Substitutions in a nanobody against a bacterial tyrosine phosphatase domain

Target, a bacterial tyrosine-specific protein phosphatase domain-containing protein: MNGDKDLSLRWLIPEKIAASHLPSEEDLKEWKRLGINSIVNLLDGWHGKTVAKWERFYGFKVLHVEIEDMSVPTFDELLYIVRWIKSEIEAKRKIIVHCYAGIGRTGTILTAYLLLNGKSLNQALNMAKKIGSLPQSFSQLKMLESLEKMIIEGKVEL

Starting nanobody binder, numbered sequentially: QVQLVESGGGLVQPGGSLRLSCAASGSISRFNITGWYRQAPGEQRESVASMAGSGVTLYADSVKGRFTISRDNAKNTVALQMNSLKPEDTAVYYCHAILVRRGRVYNYWGQGTQVTVSS

In silico complex, binder last:
């Protein structure tokens, strides 16, 4: 295994989209070295604003959507985030999604991405579990169940 | 086990200055975010200033231009320089730090230092 990354950088889809916890300065330097270009920052509050400014200072393209811990975005925010991720990947950019721990909020966004790219909820949750980034709250799981139903009913698509 | 200890608080006249310092028992360069919060009696704790990385900062609108957060890795301290103090700045000021290690998020708070701005 060449260049096995530390466990804080966990690839959902190799060379395309990964999960992380709140970055340190060394994390941002390493992400640049690995050719990671784009960040979805889900942190709320002052810490979220400070880190987003910091990530932009390092030259990353940052989508910052504030989501309170254990909570969910609105459906409009969720769709915007997933469409943004798709656009970045189509432009051949590598993306990190992070919150504080890189588990609940991050896992919710990553699972939504997989749903909107054709996975069932069970398949998407299994993939998120493998990288240690599962939804952590009832509201997060409920939103994803609702999203899956909407996709099946043809009411939502990328 | 990380401890944060604030110092530098006190009584000052409006228009005066104070410098708060926060000493960390662990290496400050390992913190992902450091910052200062304050709490006036009967009010919620509010953010004053945050610092991430080697100089990226964010300030509350109420203190922009008057307060400056800084850190000194050699002295292992975070400081808050407070100029042009107003009675509204009266509060207990808390040092705060976040450390992320092995996927876990640790929040550290100091015990607080009183700042009183009174004519």
């Amino acid at each position: 295994m060449n260049g096995d990354k530390d466990l804080s950088l966990r690839w959902l889809i190799p060379e395309k989209i990964a999960a992380s916890h709140l970055p340190s300065e060394e994390d941002l330097k390493e992400w640049k070295r690995l050719g990671i270009n784009s960040i979805v920052n889900l942190l709320d509050g002052w810490h979220g604003k400070t880190v987003a400014k910091w990530e932009r200072f390092y030259g990353f393209k940052v989508l910052h959507v504030e989501i309170e811990d254990m909570s969910v975005p609105t459906f409009d925010e969720l769709l915007y985030i997933v469409r943004w991720i798709k656009s970045e990947i189509e432009a051949k950019r590598k993306i990190i999604v992070h919150c504080y721990a890189g588990i609940g909020r991050t896992g919710t966004i990553l699972t939504a991405y997989l749903l909107l790219n054709g996975k069932s909820l069970n398949q998407a949750l299994n993939m998120a579990k493998k990288i240690g980034s599962l939804p952590q709250s009832f509201s997060q799981l409920k939103m994803l169940e609702s999203l899956e139903k909407m996709i099946i009913e043809g009411k939502v698509e990328l | 086990q990380v401890q944060l200890v604030e110092s530098g608080g006190g009584l000052v006249q409006p228009g005066g200055s104070l410098r708060l310092s926060c000493a960390a028992s662990g290496s400050i360069s390992r913190f992902n975010i450091t910052g200062w919060y304050r709490q006036a009696p009967g009010e919620q704790r509010e953010s004053v200033a945050s610092m991430a990385g080697s100089g990226v900062t964010l300030y509350a609108d109420s203190v922009k231009g008057r307060f400056t957060i800084s850190r000194d890795n050699a002295k292992n301290t975070v400081a808050l320089q407070m100029n042009s103090l107003k009675p509204e700045d009266t509060a207990v000021y808390y040092c705060h730090a976040i450390l992320v290690r092995r996927g876990r998020v640790y929040n550290y708070w100091g015990q607080g230092t009183q700042v009183t701005v009174s004519s």

All structures and effects here are computed predictions, not experimental measurements.

Step 1. Is A52->I with L58->M in the binder's CDR2 an upgrade for binding over the parent, the best design so far? Prediction: No, it's a downgrade. One substitution adds branched bulk and the other a more flexible chain. Neither design docks convincingly, so contacts cannot explain the result.

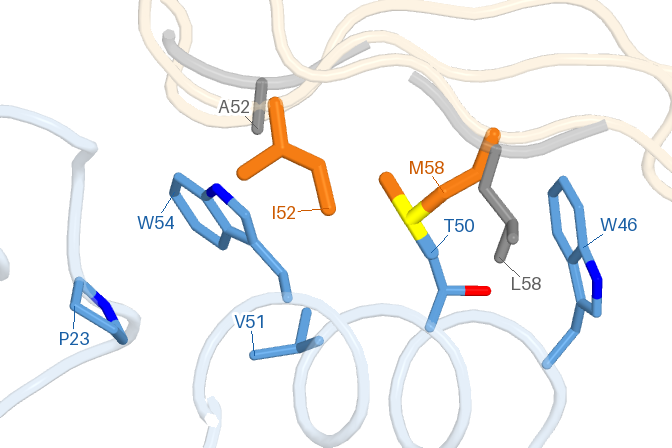
A52->I and L58->M near target W46, T50 and W54, with the parent overlaid on the new pose (old side chains gray, new orange, target blue). Here and below, any dashes link polar atoms that lie close in one sampled model; a bond that most other predictions lack is treated as absent in the text.

Step 2. Briefly: what do T57->P and Y59->H in CDR2, with I98->Y in CDR3, do to binding? Prediction: They impair it. Proline restricts the backbone and removes an amide hydrogen, but with placement still uncertain, no single substitution can be blamed.

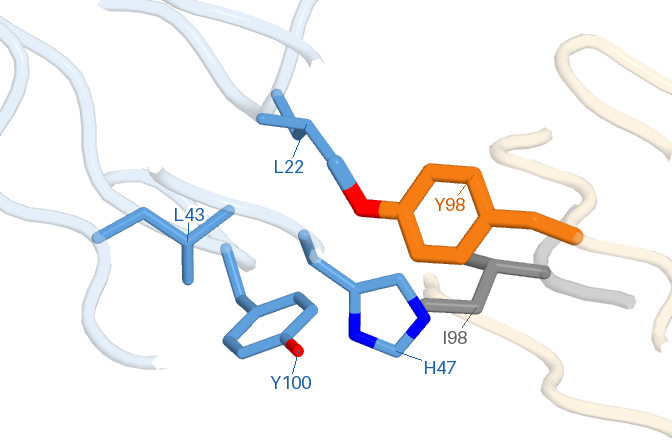
I98->Y near target L22, L43, H47 and Y100.

Step 3. How do S50->Y, L58->I and Y59->L in CDR2 change affinity for the target? Prediction: They probably lower it. An aromatic ring appears at one position and disappears at another, with no reliable interface to show which matters.

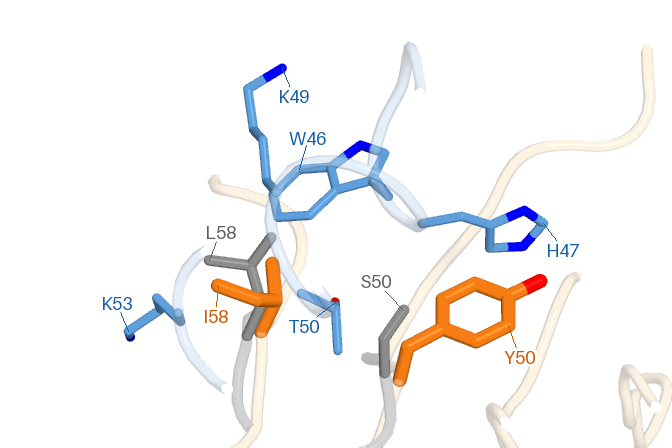
S50->Y and L58->I near target W46, K49, T50 and K53.

Step 4. Does V56->D in CDR2 leave the target bound more firmly than the parent does? Prediction: No, less firmly. Aspartate is costlier to bury than valine, a possible reason, though neither design has a dependable pose.

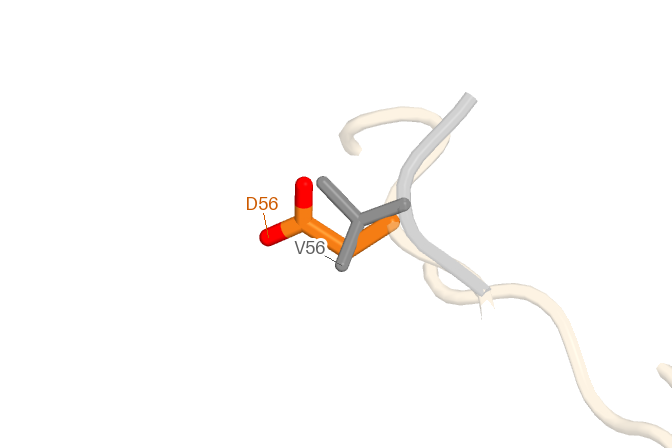
V56->D, with the parent overlaid on the new pose and no target residue close enough to draw.

Step 5. Do I33->N in CDR1, V56->F in CDR2 and H96->S in CDR3 tend to improve or spoil binding? Prediction: They tend to spoil it. Position 33 turns polar, 56 grows and 96 shrinks. The docking remains too uncertain to interpret.

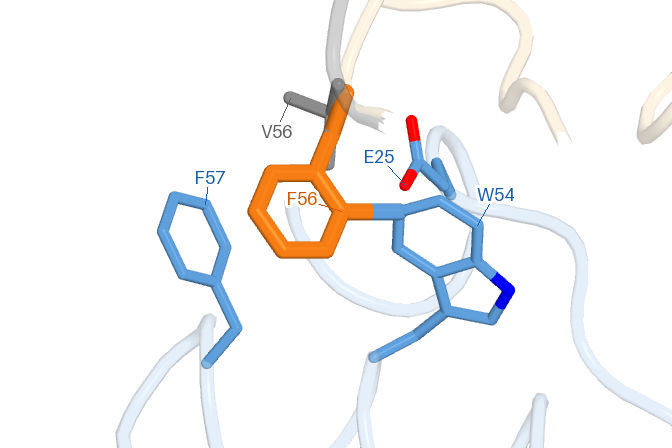
V56->F near target E25, W54 and F57, with the parent overlaid on the new pose.

Step 6. Does A52->Y in CDR2 affect how the binder binds? Prediction: It seems to, and binding weakens. Like isoleucine in step 1, tyrosine is much larger than alanine. Room may be limited here, although no trustworthy contacts confirm it.

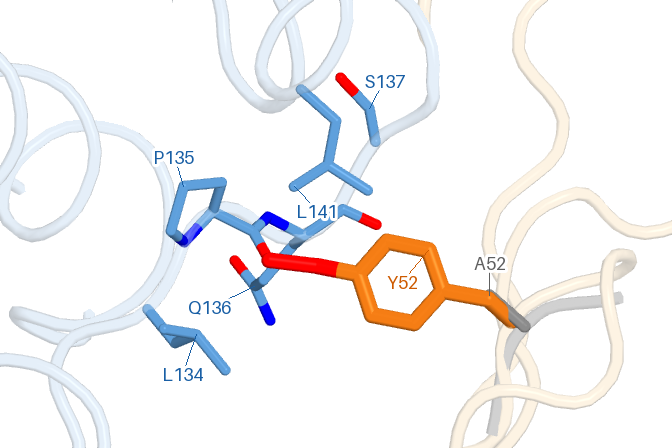
A52->Y near target L134, P135 and Q136, with the parent overlaid on the new pose.

Step 7. Is the combination of N32->Y, G53->W and V100->W, one in each CDR, an upgrade for binding? Prediction: No, it's a downgrade. Large aromatic rings offer plenty of surface for packing, yet the binder still finds no clear site.

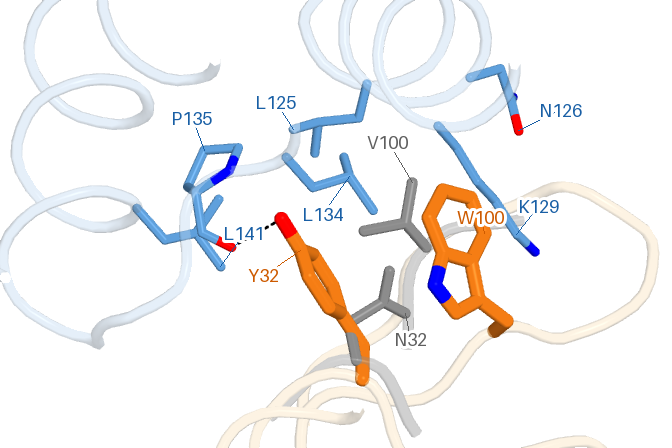
N32->Y and V100->W near target L125, K129 and L134, with the parent overlaid on the new pose.

Step 8. Briefly: G53->A and V56->I in CDR2, V105->A in CDR3, and binding? Prediction: They impair it. These modest size changes leave the pose unresolved and the loss unexplained. The starting design remains the parent.

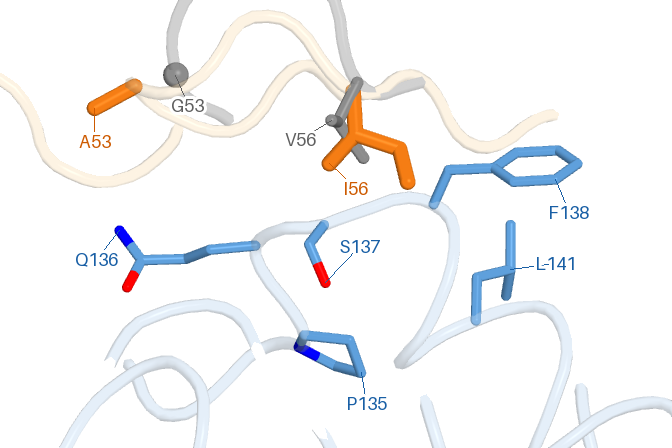
G53->A and V56->I near target Q136, S137 and F138, with the parent overlaid on the new pose.

Step 9. How does L99->I in CDR3 change affinity? Prediction: It probably raises it, by a large margin. The binder now adopts a credible pose, although I99 itself has no consistent contact with the target. Isoleucine branches closer to the backbone than leucine and favors extended conformations, so it may help by shaping the loop. This design becomes the parent.

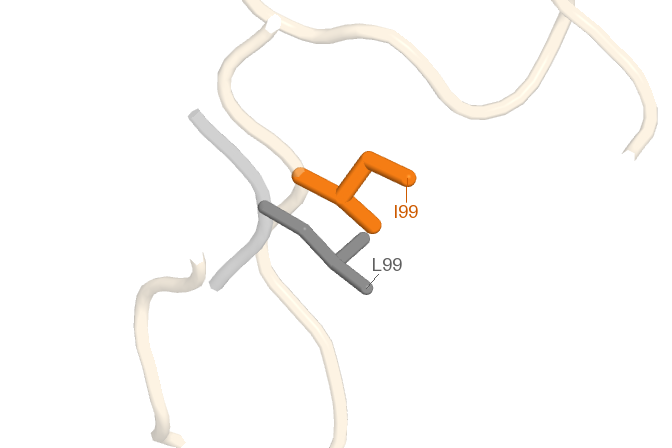
L99->I, with no target residue close enough to draw.

Step 10. Do N32->R and T34->S in CDR1, with R101->S in CDR3, leave the target bound more firmly? Prediction: No, far less firmly. In the parent, binder N32 hydrogen-bonds to the backbone of target P23 and rests against target S24, while T34 and R101 make no lasting contact. The variant loses the defined pose. Arginine may be too long for that spot, but step 9 shows that residues without contacts can matter too.

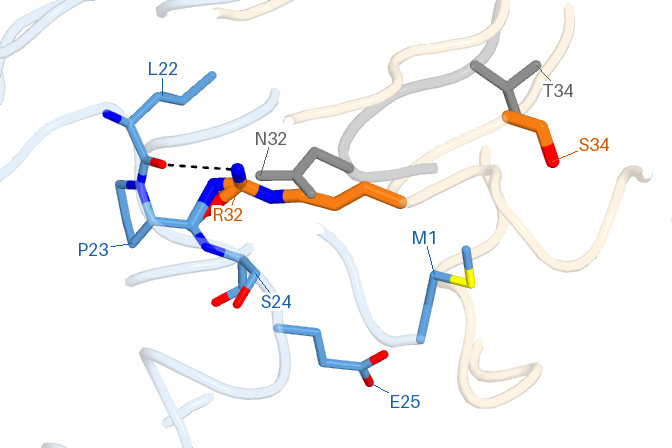
N32->R and T34->S near target P23, S24 and E25.

Step 11. Do G53->D in CDR2 and V105->F in CDR3 tend to improve or spoil binding? Prediction: They tend to spoil it, severely. Binder G53 grazes target E25 and W54 in the parent, and V105 lies against target Y100. Afterward, no reliable pose remains. Aspartate might repel E25, or phenylalanine might crowd Y100, and the pair cannot be separated.

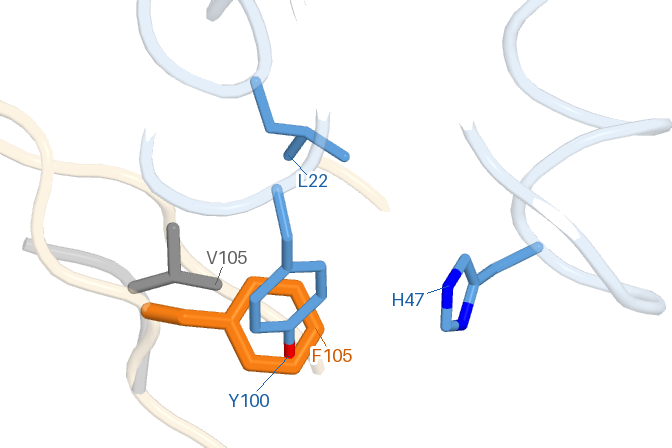
V105->F near target L22, H47 and Y100, with the variant overlaid on the parent's pose.

Step 12. Does S54->L in CDR2 affect binding? Prediction: It seems to, and binding weakens greatly. Binder S54 hydrogen-bonds to target W54 and sits against target Y58, whereas the leucine variant has no settled placement. Leucine adds bulk and lacks a hydroxyl, so this lone substitution suggests that a small polar residue suits this parent better.

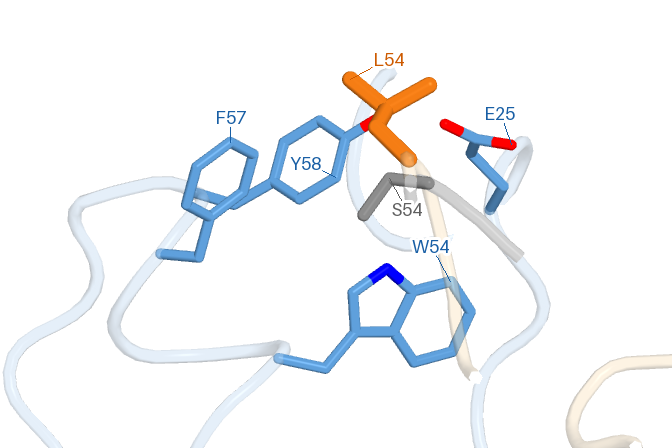
S54->L near target W54, F57 and Y58, with the variant overlaid on the parent's pose.

Step 13. Is N32->E in CDR1, with G55->R in CDR2 and G103->P in CDR3, an upgrade for binding? Prediction: Yes, a large one. Binder E32 keeps the contact with target S24 but moves its hydrogen bond from the backbone of target P23 to that of E25, plausibly accepting from the amide. R55 reaches target F57, where glycine had no steady contact; arginine's long chain can lie along an aromatic ring. P103, like the glycine before it, only brushes target H21.

Elsewhere, binder I33 gains packing against target T50 and W54, and binder Y37 against target W46. Binder V100 leaves target L22, and R102 loses its salt bridge to target D4. The substitutions share the credit, and all three carry forward.

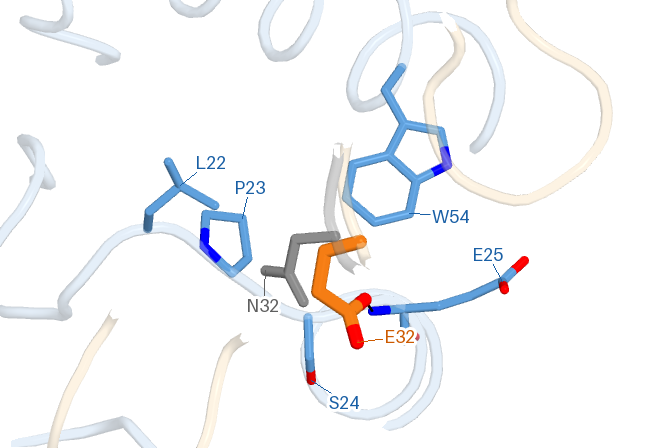
N32->E near target P23, S24, E25 and W54.

Step 14. Briefly: R55->F in CDR2, V105->Y in CDR3, and binding? Prediction: They impair it greatly. Binder position 55 loses target F57 and merely skims target E25. At binder position 105, valine nestles against target H21, L22 and Y100; tyrosine keeps Y100, trades the others for A101 and hydrogen-bonds to target D69.

Binder H96, I98 and V100 gain packing, but E32 loses its hydrogen bond, I33 loses target T50 and Y37 loses target W46. The binder appears to shift, giving up more than it gains. The parent stays.

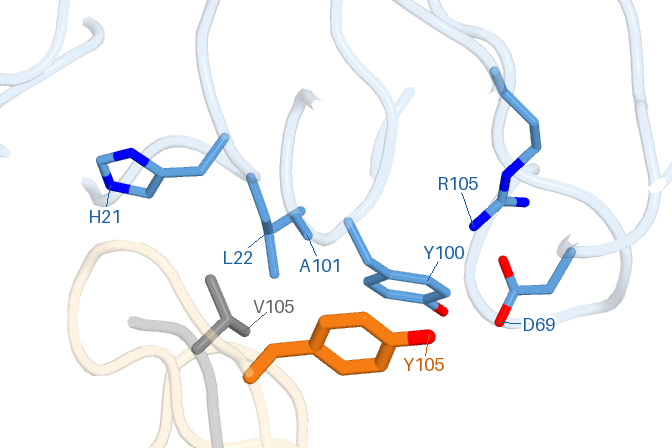
V105->Y near target H21, D69, Y100 and A101.

Step 15. How do T34->V in CDR1 and Y106->P in CDR3 change affinity? Prediction: They probably raise it. Binder position 34 has no persistent target contact either way, and 106 only grazes target Y100 before and after. The changes lie nearby: binder I98 now packs against target Y100, and the backbone of V105 hydrogen-bonds to it, while I33 lets go of target T50 and V105 of target L22. Proline may stiffen CDR3 in a useful shape, though valine could also contribute. Both carry forward.

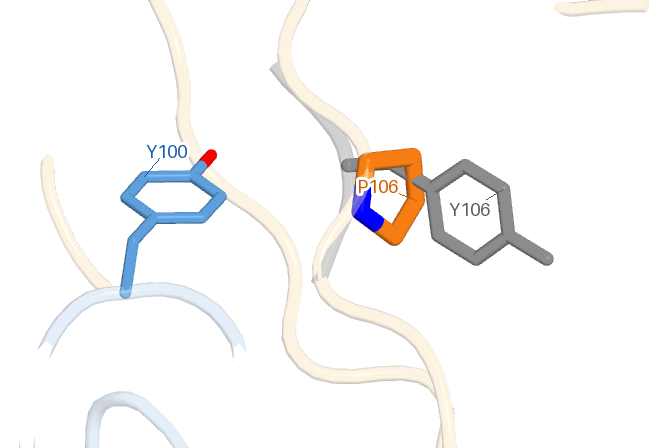
Y106->P near target Y100.

Step 16. Does L58->Y in CDR2, with V100->Y and V105->T in CDR3, leave the target bound more firmly? Prediction: No, far less firmly. Binder position 58 still meets target W46 and K49. Tyrosine at binder position 100 keeps target S24 and adds packing and a hydrogen bond with target H21. T105 retains the backbone hydrogen bond to target Y100 but loses valine's packing against H21 and Y100, perhaps because a hydroxyl replaces a methyl.

Binder I33 also loses target V51, and the hydrogen bonds from binder S50 to target W46 and binder N107 to target Y100 disappear. These losses seem to outweigh the new contacts.

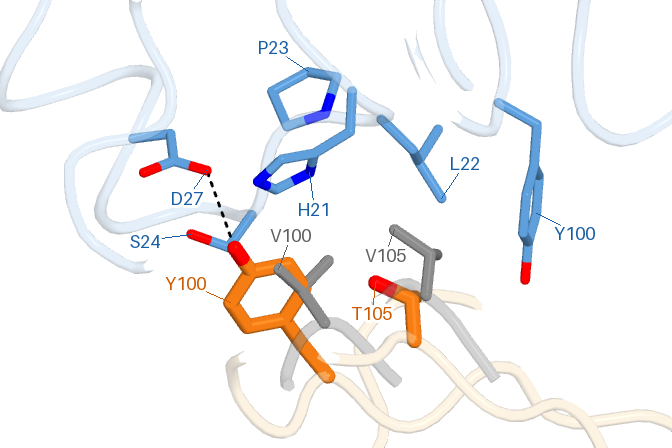
V100->Y and V105->T near target H21, S24 and Y100.

The best design is the one from step 15, carrying N32->E, T34->V, G55->R, L99->I, G103->P and Y106->P. It has a confidently modelled interface and is predicted to bind far better than the start.

Final sequence: QVQLVESGGGLVQPGGSLRLSCAASGSISRFEIVGWYRQAPGEQRESVASMAGSRVTLYADSVKGRFTISRDNAKNTVALQMNSLKPEDTAVYYCHAIIVRRPRVPNYWGQGTQVTVSS

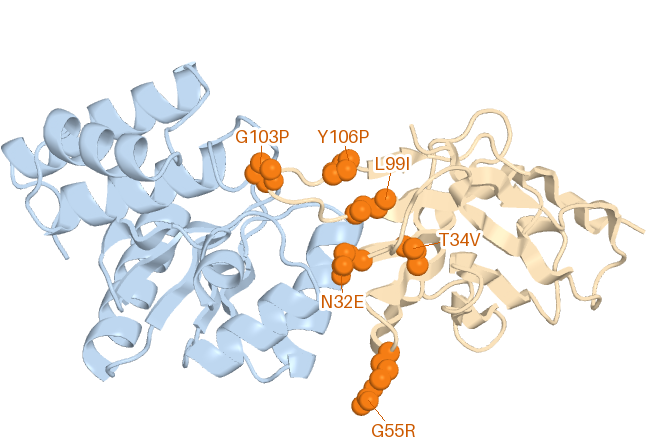
The final complex, with the target pale blue, the binder pale orange and side chains that differ from the start as orange spheres.

What does this target want? The predictions favor covering its helical stretch from W46 to F57 with mostly compact or hydrophobic side chains. Binder Y37, S47 and L58 surround target W46, and the small, polar S50 hydrogen-bonds to target W46 and T50. Binder I33, A52 and V56 pack against target W54, R55 lies on target F57, and the backbone of T57 bonds to target K53.

At the target's loops, the predictions favor aliphatic residues at binder positions 98 and 105 against target Y100, supported by hydrogen bonds from N107 and the V105 backbone. Binder E32 and V100 meet target S24, E32 bonds to the target E25 backbone, and R102 supplies a positive charge for target D27. Isoleucine at binder position 99 is favored despite having no steady contact, as is the V34 and P106 pair.

In the binder, the predictions argue against leucine at 54 and, with less structural support, tyrosine at 52 or aspartate at 56. Every replacement of V105 and both aromatic replacements of V100 also fare worse, though always alongside other substitutions.